A binder for the Fe-S cluster assembly protein HesB faces a mixed chemical problem. The site presents strand edges whose backbones can form hydrogen bonds, a cluster of aromatic side chains, and scattered acidic and basic groups. Covering it means displacing water from nonpolar and polar groups alike. All structures and outcomes described here are predictions from a model, and none has been checked by experiment.

Target sequence: MKDEVLDLELIVTPAALSCFKREWGFSEGEVIRIFVRYVSGGEVPFAFGITRDTPHDAAVTTVAEHLTFYMESKDVWFLEGKSLKLDCKGEELIFDFA

Starting binder sequence: NDDGVLYGLLRLNDKGQRPATFYTRAQAEANGLTITDSDDMDPEELAEGKRRWRAFMRRYEEAKAAQ

Predicted complex (target, then binder):
């Protein structure tokens, strides 16, 4: 199968940006990597890791209010062919797979 | 230690949303969770984890479609 993920997007809403800036202290111009780590002992076998990093092999990238968010190609399988929208409701970050 | 990294643990609520609870590695361990770096993964464990993830995503799709 050639490519089933033609419209993958990473969307970070204004609410999620406010949550990131408030809770993590991220500043304009920073580059933020979203990645995947294995988790044992829980219901869900993987977690999203979020950290500041320099872009390398970015397969999905978005810029919102001068913050850059990206995922490396080795982590994109995690999206299972769906776009990822990060939102924030109250103080909780919401991962919405579209 | 490595406090520049936070790990989002996804949940599925009754509304089909995926709120994440964020932990440092130490907080995750205090809750009975072990976070393993990709470089340390046994390939067979990784493959099993991916199978479990696909099952979780199928449940997510079913819950979303039922709304």
């Amino acid at each position: 199968m050639k490519d089933e993920v033609l419209d993958l997007e990473l969307i970070v809403t204004p609410a999620a940006l406010s949550c990131f800036k408030r809770e993590w202290g991220f500043s304009e111009g920073e580059v933020i990597r979203i990645f995947v780590r294995y988790v044992s002992g829980g219901e869900v076998p993987f977690a999203f890791g979020i950290t500041r990093d320099t872009p390398h092999d970015a397969a999905v990238t978005t810029v919102a209010e001068h913050l850059t968010f990206y995922m490396e190609s080795k982590d994109v399988w995690f999206l299972e062919g769906k776009s990822l929208k990060l939102d924030c409701k109250g103080e909780e970050l919401i991962f919405d797979f579209a | 230690n490595d406090d520049g990294v936070l790990y989002g643990l996804l949940r599925l609520n009754d509304k089909g949303q995926r709120p994440a609870t964020f932990y440092t590695r130490a907080q995750a361990e205090a809750n009975g969770l072990t976070i393993t770096d990709s470089d340390d993964m046994d390939p067979e464990e990784l493959a099993e984890g991916k199978r479990r993830w696909r099952a979780f995503m199928r449940r997510y799709e079913e819950a979303k479609a039922a709304q």

The starting design is a 67-residue minibinder. Its first strand pairs with target F48 and I50, its second strand and the preceding loop with target L93 and F95, and its third strand with target Y38 and S40. Its second helix lies across target V44, F46, F78 and F97. Each design applies mutations to the best design so far and is compared with it. Residues belong to the binder unless labelled as the target's.

## Design 1: Y60M

Y60M, in the second helix, leaves predicted affinity essentially unchanged. Y60 rests against target F97 and hydrogen-bonds to that residue's backbone and to target D96, whereas methionine finds no steady partner. New contacts elsewhere, including R18 against target F97, may offset the loss. The mutation is not kept.

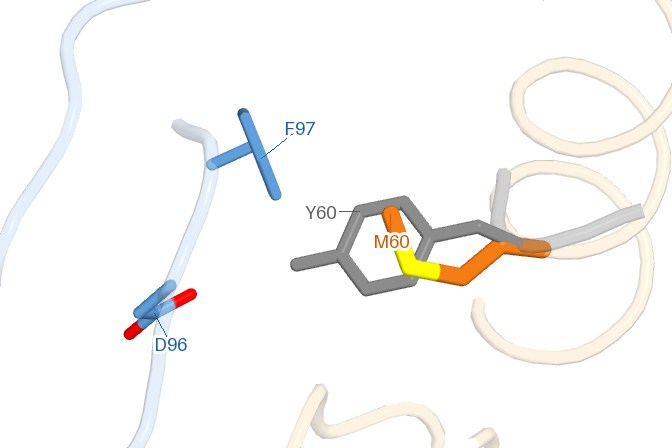
Y60M beside target D96 and F97, with the old side chain in gray, the new one in orange and target residues in blue. Only one of the repeated predictions is pictured each time, with dashes for its possible hydrogen bonds; some don't hold up in repeat predictions, and the text doesn't count them.

## Design 2: K50M

The calculation is indifferent to K50M, also in the second helix. Lysine lies against target F46 and W77, while methionine touches only the latter. The charge at this position appears dispensable, but removing it brings no advantage, so K50 stays.

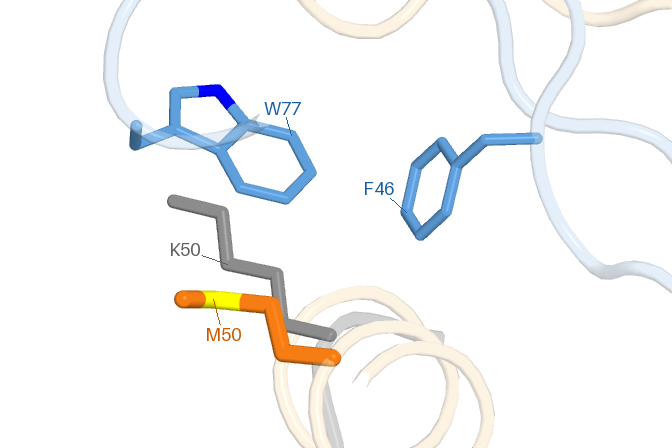
K50M beside target F46 and W77.

## Design 3: D37F

D37F, in the loop after the third strand, gives a poorer predicted binder and is dropped. Aspartate forms a salt bridge with target R37; phenylalanine lies against that arginine without balancing its charge. This exchange may contribute, although the helix also loses contacts with target E80 and F97.

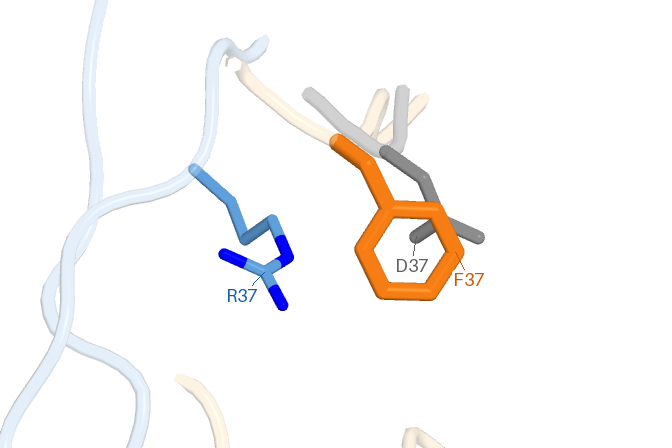
D37F next to target R37.

## Design 4: L10F and I35K

Predicted affinity falls with L10F in the first strand and I35K in the third. L10 sits among target F48, F95 and F97, and phenylalanine additionally reaches target V44 and F78. K35 replaces packing against target R37 with a backbone hydrogen bond, and the third strand's pairing shifts. Crowding by the ring or a lysine beside an arginine could be responsible. Neither mutation is kept.

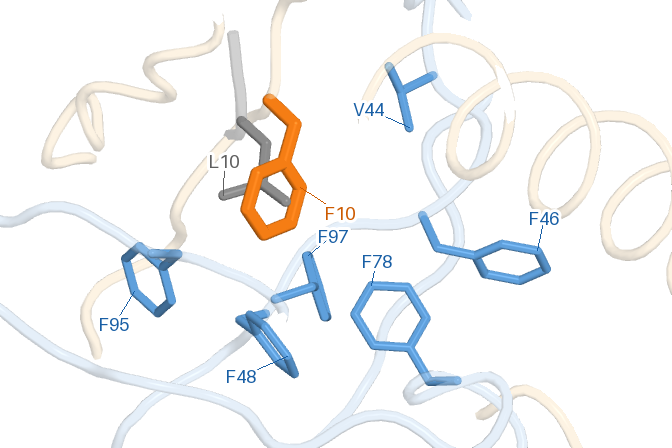
L10F among target V44, F46, F48, F78, F95 and F97.

## Design 5: L9W and E61W

Combining L9W in the first strand with E61W in the second helix yields a comparable predicted binder. W9 retains leucine's contact with target A47 but loses target V39. W61 gives up a salt bridge to target K82, still lies against it, and reaches target A98. The added bulk brings no net gain and is not retained.

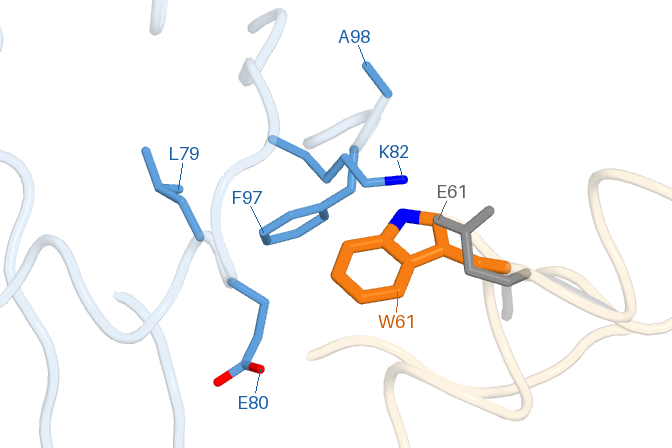
E61W near target K82, F97 and A98.

## Design 6: T34Q and M41Y

T34Q in the third strand and M41Y in the following loop are together neither favored nor disfavored. Position 34 keeps its backbone bond to target S40, which needs no particular side chain. Y41 preserves methionine's contact with target Y38 and adds a hydrogen bond to its backbone. D37 loses its salt bridge to target R37, suggesting that this bridge can be spared or compensated. The starting design stands.

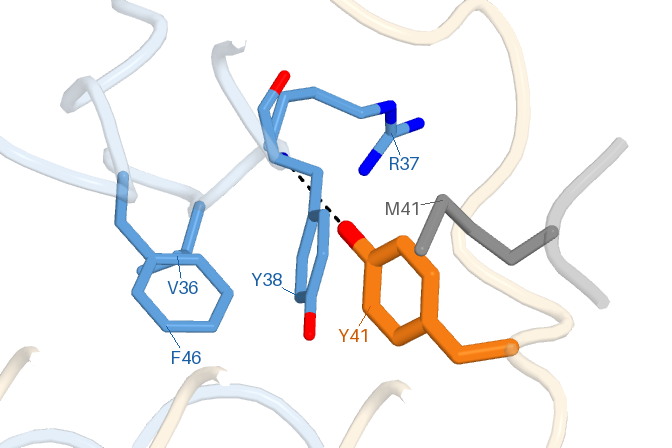
M41Y with target V36, R37, Y38 and F46.

## Design 7: G4Y and Y7F

With G4Y in the N-terminal loop and Y7F in the first strand, predicted affinity holds level. G4 only grazes the target, whereas Y4 settles against target W24. F7 loses tyrosine's contacts with target F35, R37 and G49 and merely brushes target A47, while L9 and L10 also lose contacts. Gains and losses may cancel, and the pair is set aside.

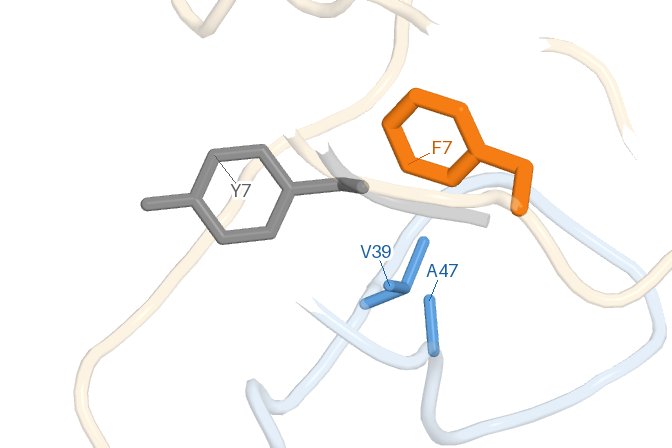
Y7F near target V39 and A47, with the old binder overlaid on the new pose.

## Design 8: T36I

T36I, in the third strand, makes no appreciable difference to the calculation and is not kept. Both residues pair with the backbone of target Y38 and rest against that residue. Their shared beta-branched shape suits a strand, and the threonine hydroxyl seems unnecessary.

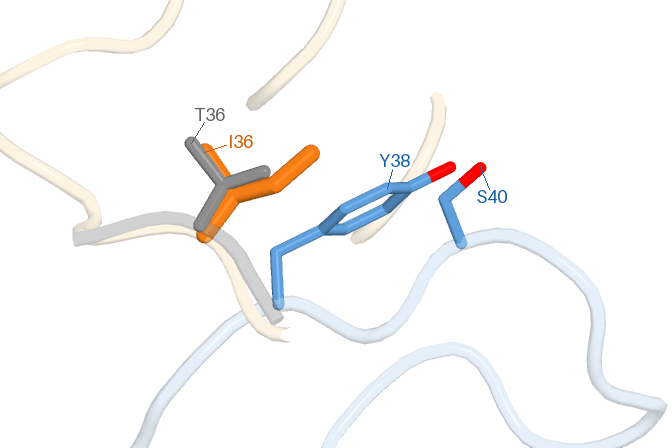
T36I beside target Y38 and S40.

## Design 9: R11H and F22L

The loop mutation R11H, joined by F22L in the second strand, produces an equivalent predicted binder. Histidine loses the salt bridge to target E92 and gains no steady contact. L22 still meets target W24 and L93 but no longer reaches target I50 or F95. Neither the bridge nor the ring appears essential, though the starting design remains the best so far.

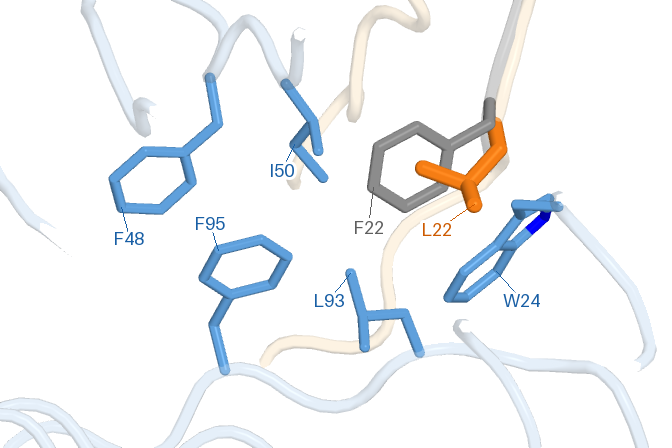
F22L among target W24, F48, I50, L93 and F95.

## Design 10: R18L

Predicted affinity rises sharply with R18L, in the loop before the second strand. Like arginine, leucine pairs with the backbone of target F95 and lies against that residue, but it also engages target F97. A few contacts elsewhere lapse, including that of L10 with target F97. Arginine itself reaches target F97 in designs 1, 3 and 8 without a net benefit, so the gain probably comes from covering these rings with a nonpolar group that carries no charge to desolvate. This becomes the best design so far.

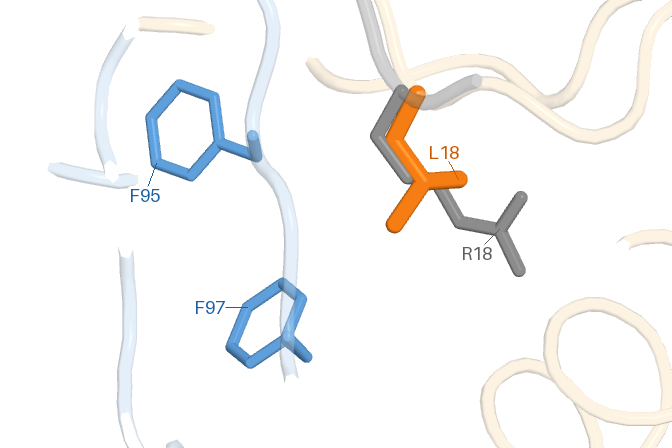
R18L against target F95 and F97.

## Design 11: L10R and D37L

L10R in the first strand and the loop mutation D37L are, as a pair, strongly disfavored by the calculation and are discarded. L10 contacts target F95, whereas arginine only skims target E92. L37 stays against target R37 without the salt bridge, and L9, R11 and K50 also lose contacts. A charge plausibly fits poorly in the aromatic cluster, but the two effects are not separated.

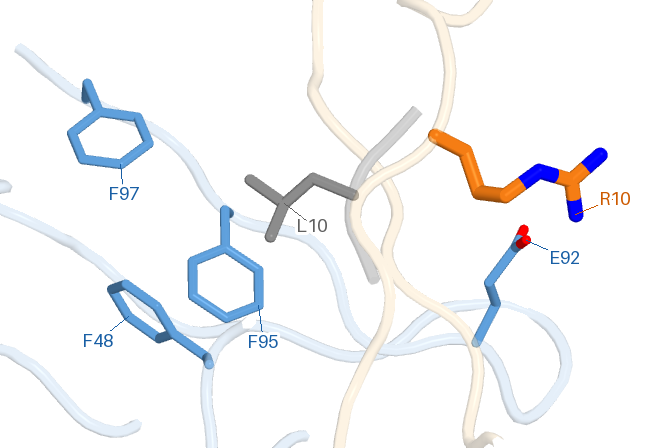
L10R with target F48, E92, F95 and F97.

## Design 12: F22V and A47E

Predicted affinity stays about the same with F22V in the second strand and A47E in the second helix. In the best design so far, F22 touches target F20 and L93; valine touches target W24 and L93. Position 47 has no steady partner before or after. A smaller nonpolar residue again seems adequate at position 22, but neither mutation is carried forward.

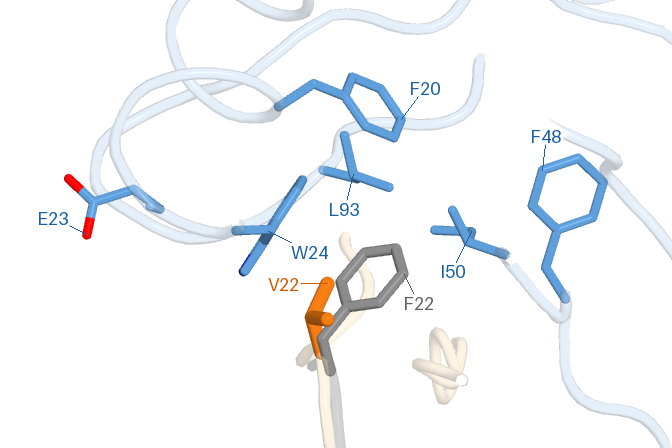
F22V near target F20, W24, I50 and L93.

## Design 13: Y7E

The first-strand variant Y7E is a poorer predicted binder and is not retained. Tyrosine lies against target F35 and R37, while glutamate forms a salt bridge with the arginine and leaves the phenylalanine. Since F7 is tolerated in design 7, the cost may lie in placing a charge at a partly nonpolar surface, which the new bridge fails to repay.

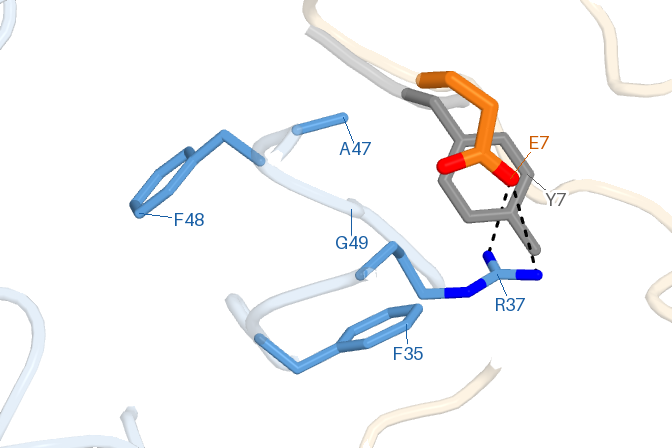
Y7E beside target F35, R37 and G49.

## Design 14: L10Y

The calculation disfavors L10Y, so leucine stays in the first strand. Tyrosine abandons target F95 for target V44 and F78 and hydrogen-bonds to the backbone of target F46. Taken with design 4, this suggests that an aromatic ring fits here less well than leucine, even when it touches more of the target.

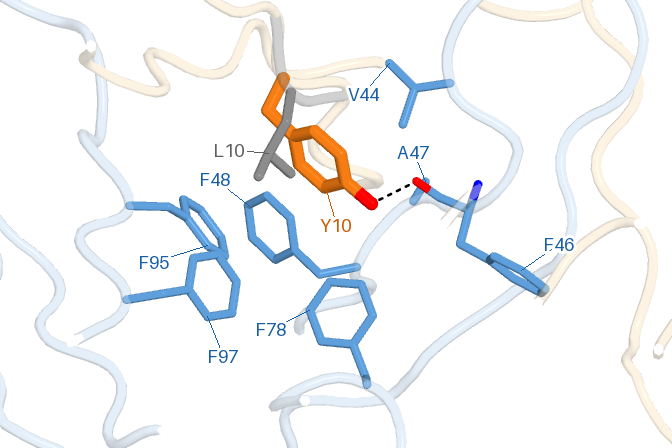
L10Y among target V44, F46, F78 and F95.

## Design 15: L46K and Y60D

Predicted affinity falls steeply with L46K and Y60D, both in the second helix. K46 loses leucine's contact with target F46, and D60 loses all of tyrosine's interactions with target D96 and F97. Y60M sheds those same interactions harmlessly, so likelier causes are the uncovering of target F46, repulsion between D60 and target D96, or both. The pair is dropped.

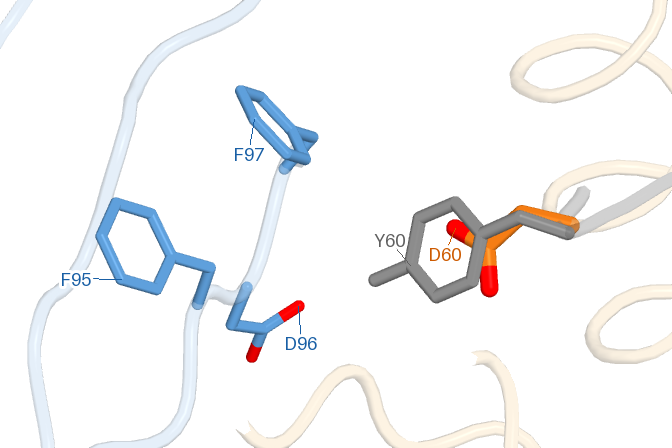
Y60D near target F95, D96 and F97.

## Design 16: L10R and D39E

Pairing L10R with the loop mutation D39E gives a far poorer predicted binder, which is discarded. E39 turns a glancing contact with target K74 into a salt bridge. R10, however, leaves target F95 and only grazes target V44, while its strand neighbours Y7 and L9 lose contacts. Both designs containing L10R suffer heavily, which points to the arginine, although it is never tested alone.

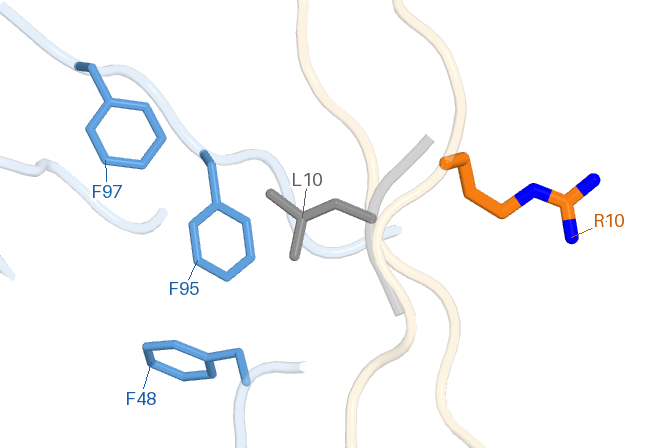
L10R beside target F48, F95 and F97.

## Design 17: L9F and M41V

L9F in the first strand and the loop mutation M41V together make a better predicted binder, and both are carried forward. F9 meets target V39 and A47, as leucine does, and V41 takes methionine's place against target Y38. E45 gains a hydrogen bond to that tyrosine, while L33 and T36 lose some packing. A closer fit is possible, but the contacts do not reveal which mutation helps.

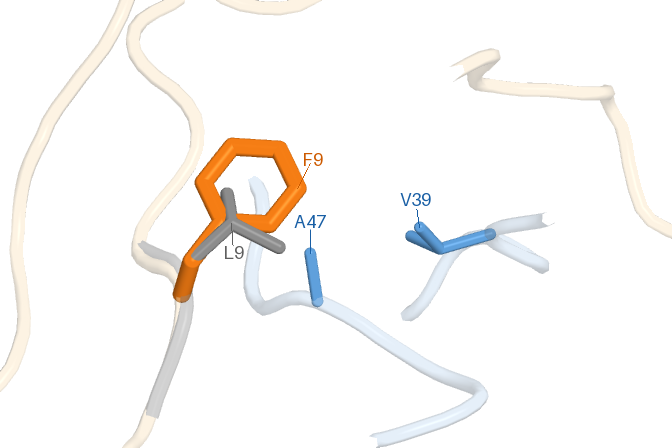
L9F against target V39 and A47.

## Design 18: G8A and F22V

G8A in the first strand, combined with F22V in the second, is favored by the calculation, and both are kept. Alanine maintains glycine's backbone bond to target F48 and adds a methyl group against target F95. V22 retains target W24 but releases target I50 and L93, and L10 regains target F97. The neutral result of design 12 hints that alanine drives the gain, though the smaller valine may help make room for it.

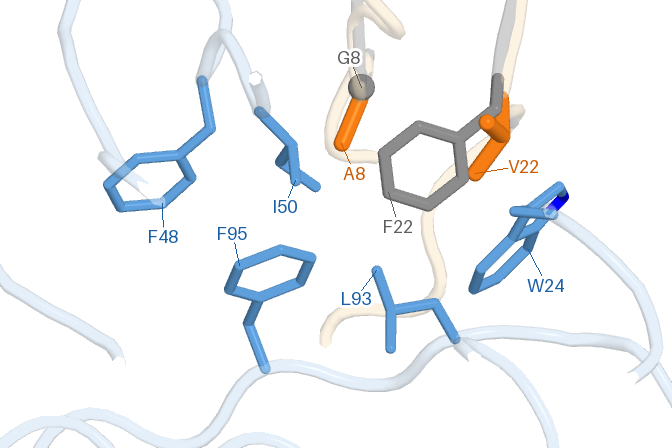
G8A and F22V with target W24, F48, I50, L93 and F95.

## What the predictions favor

The best design overall carries G8A, L9F, R18L, F22V and M41V. It is a far better predicted binder than the starting design, and its interface is modelled with confidence.

Final binder sequence: NDDGVLYAFLRLNDKGQLPATVYTRAQAEANGLTITDSDDVDPEELAEGKRRWRAFMRRYEEAKAAQ

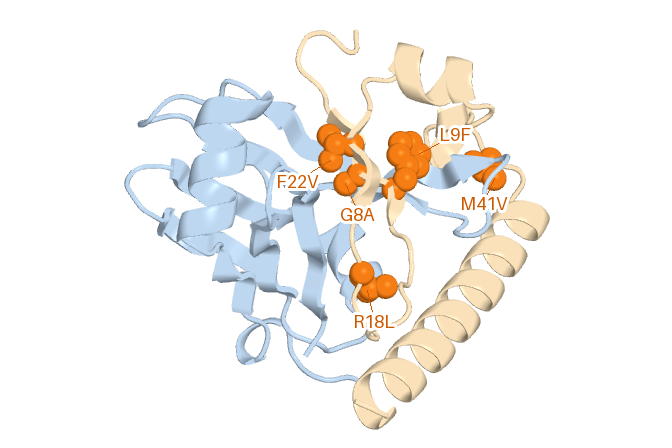
The final complex, with the target in pale blue, the binder in pale orange and the side chains that differ from the start as orange spheres.

The predictions favor a binder that pairs with the target's strands and covers its aromatic cluster with well-fitted nonpolar side chains. Binder positions 6, 8, 18, 20, 34 and 36 supply the backbone pairing. Around target F48, F95 and F97, the clearest preferences are leucine at 18, the only gain traced to a single mutation, and leucine at 10. Alanine at 8 with valine at 22, and phenylalanine at 9 with valine at 41, are favored as pairs.

Position 7 suits an uncharged aromatic residue. In the helix, L46 covers target F46, and W53, which is never varied, spans target V44, F46, F78 and F97. Position 60 accepts tyrosine or methionine, and positions 22, 34, 36 and 50 also tolerate change.

The predictions argue against arginine or an aromatic ring at 10, glutamate at 7, phenylalanine in place of D37, and the combination of lysine at 46 with aspartate at 60. An added salt bridge or hydrogen bond does not reliably raise predicted affinity here; the shape and nonpolar character of the residues facing the target's rings appear to matter more.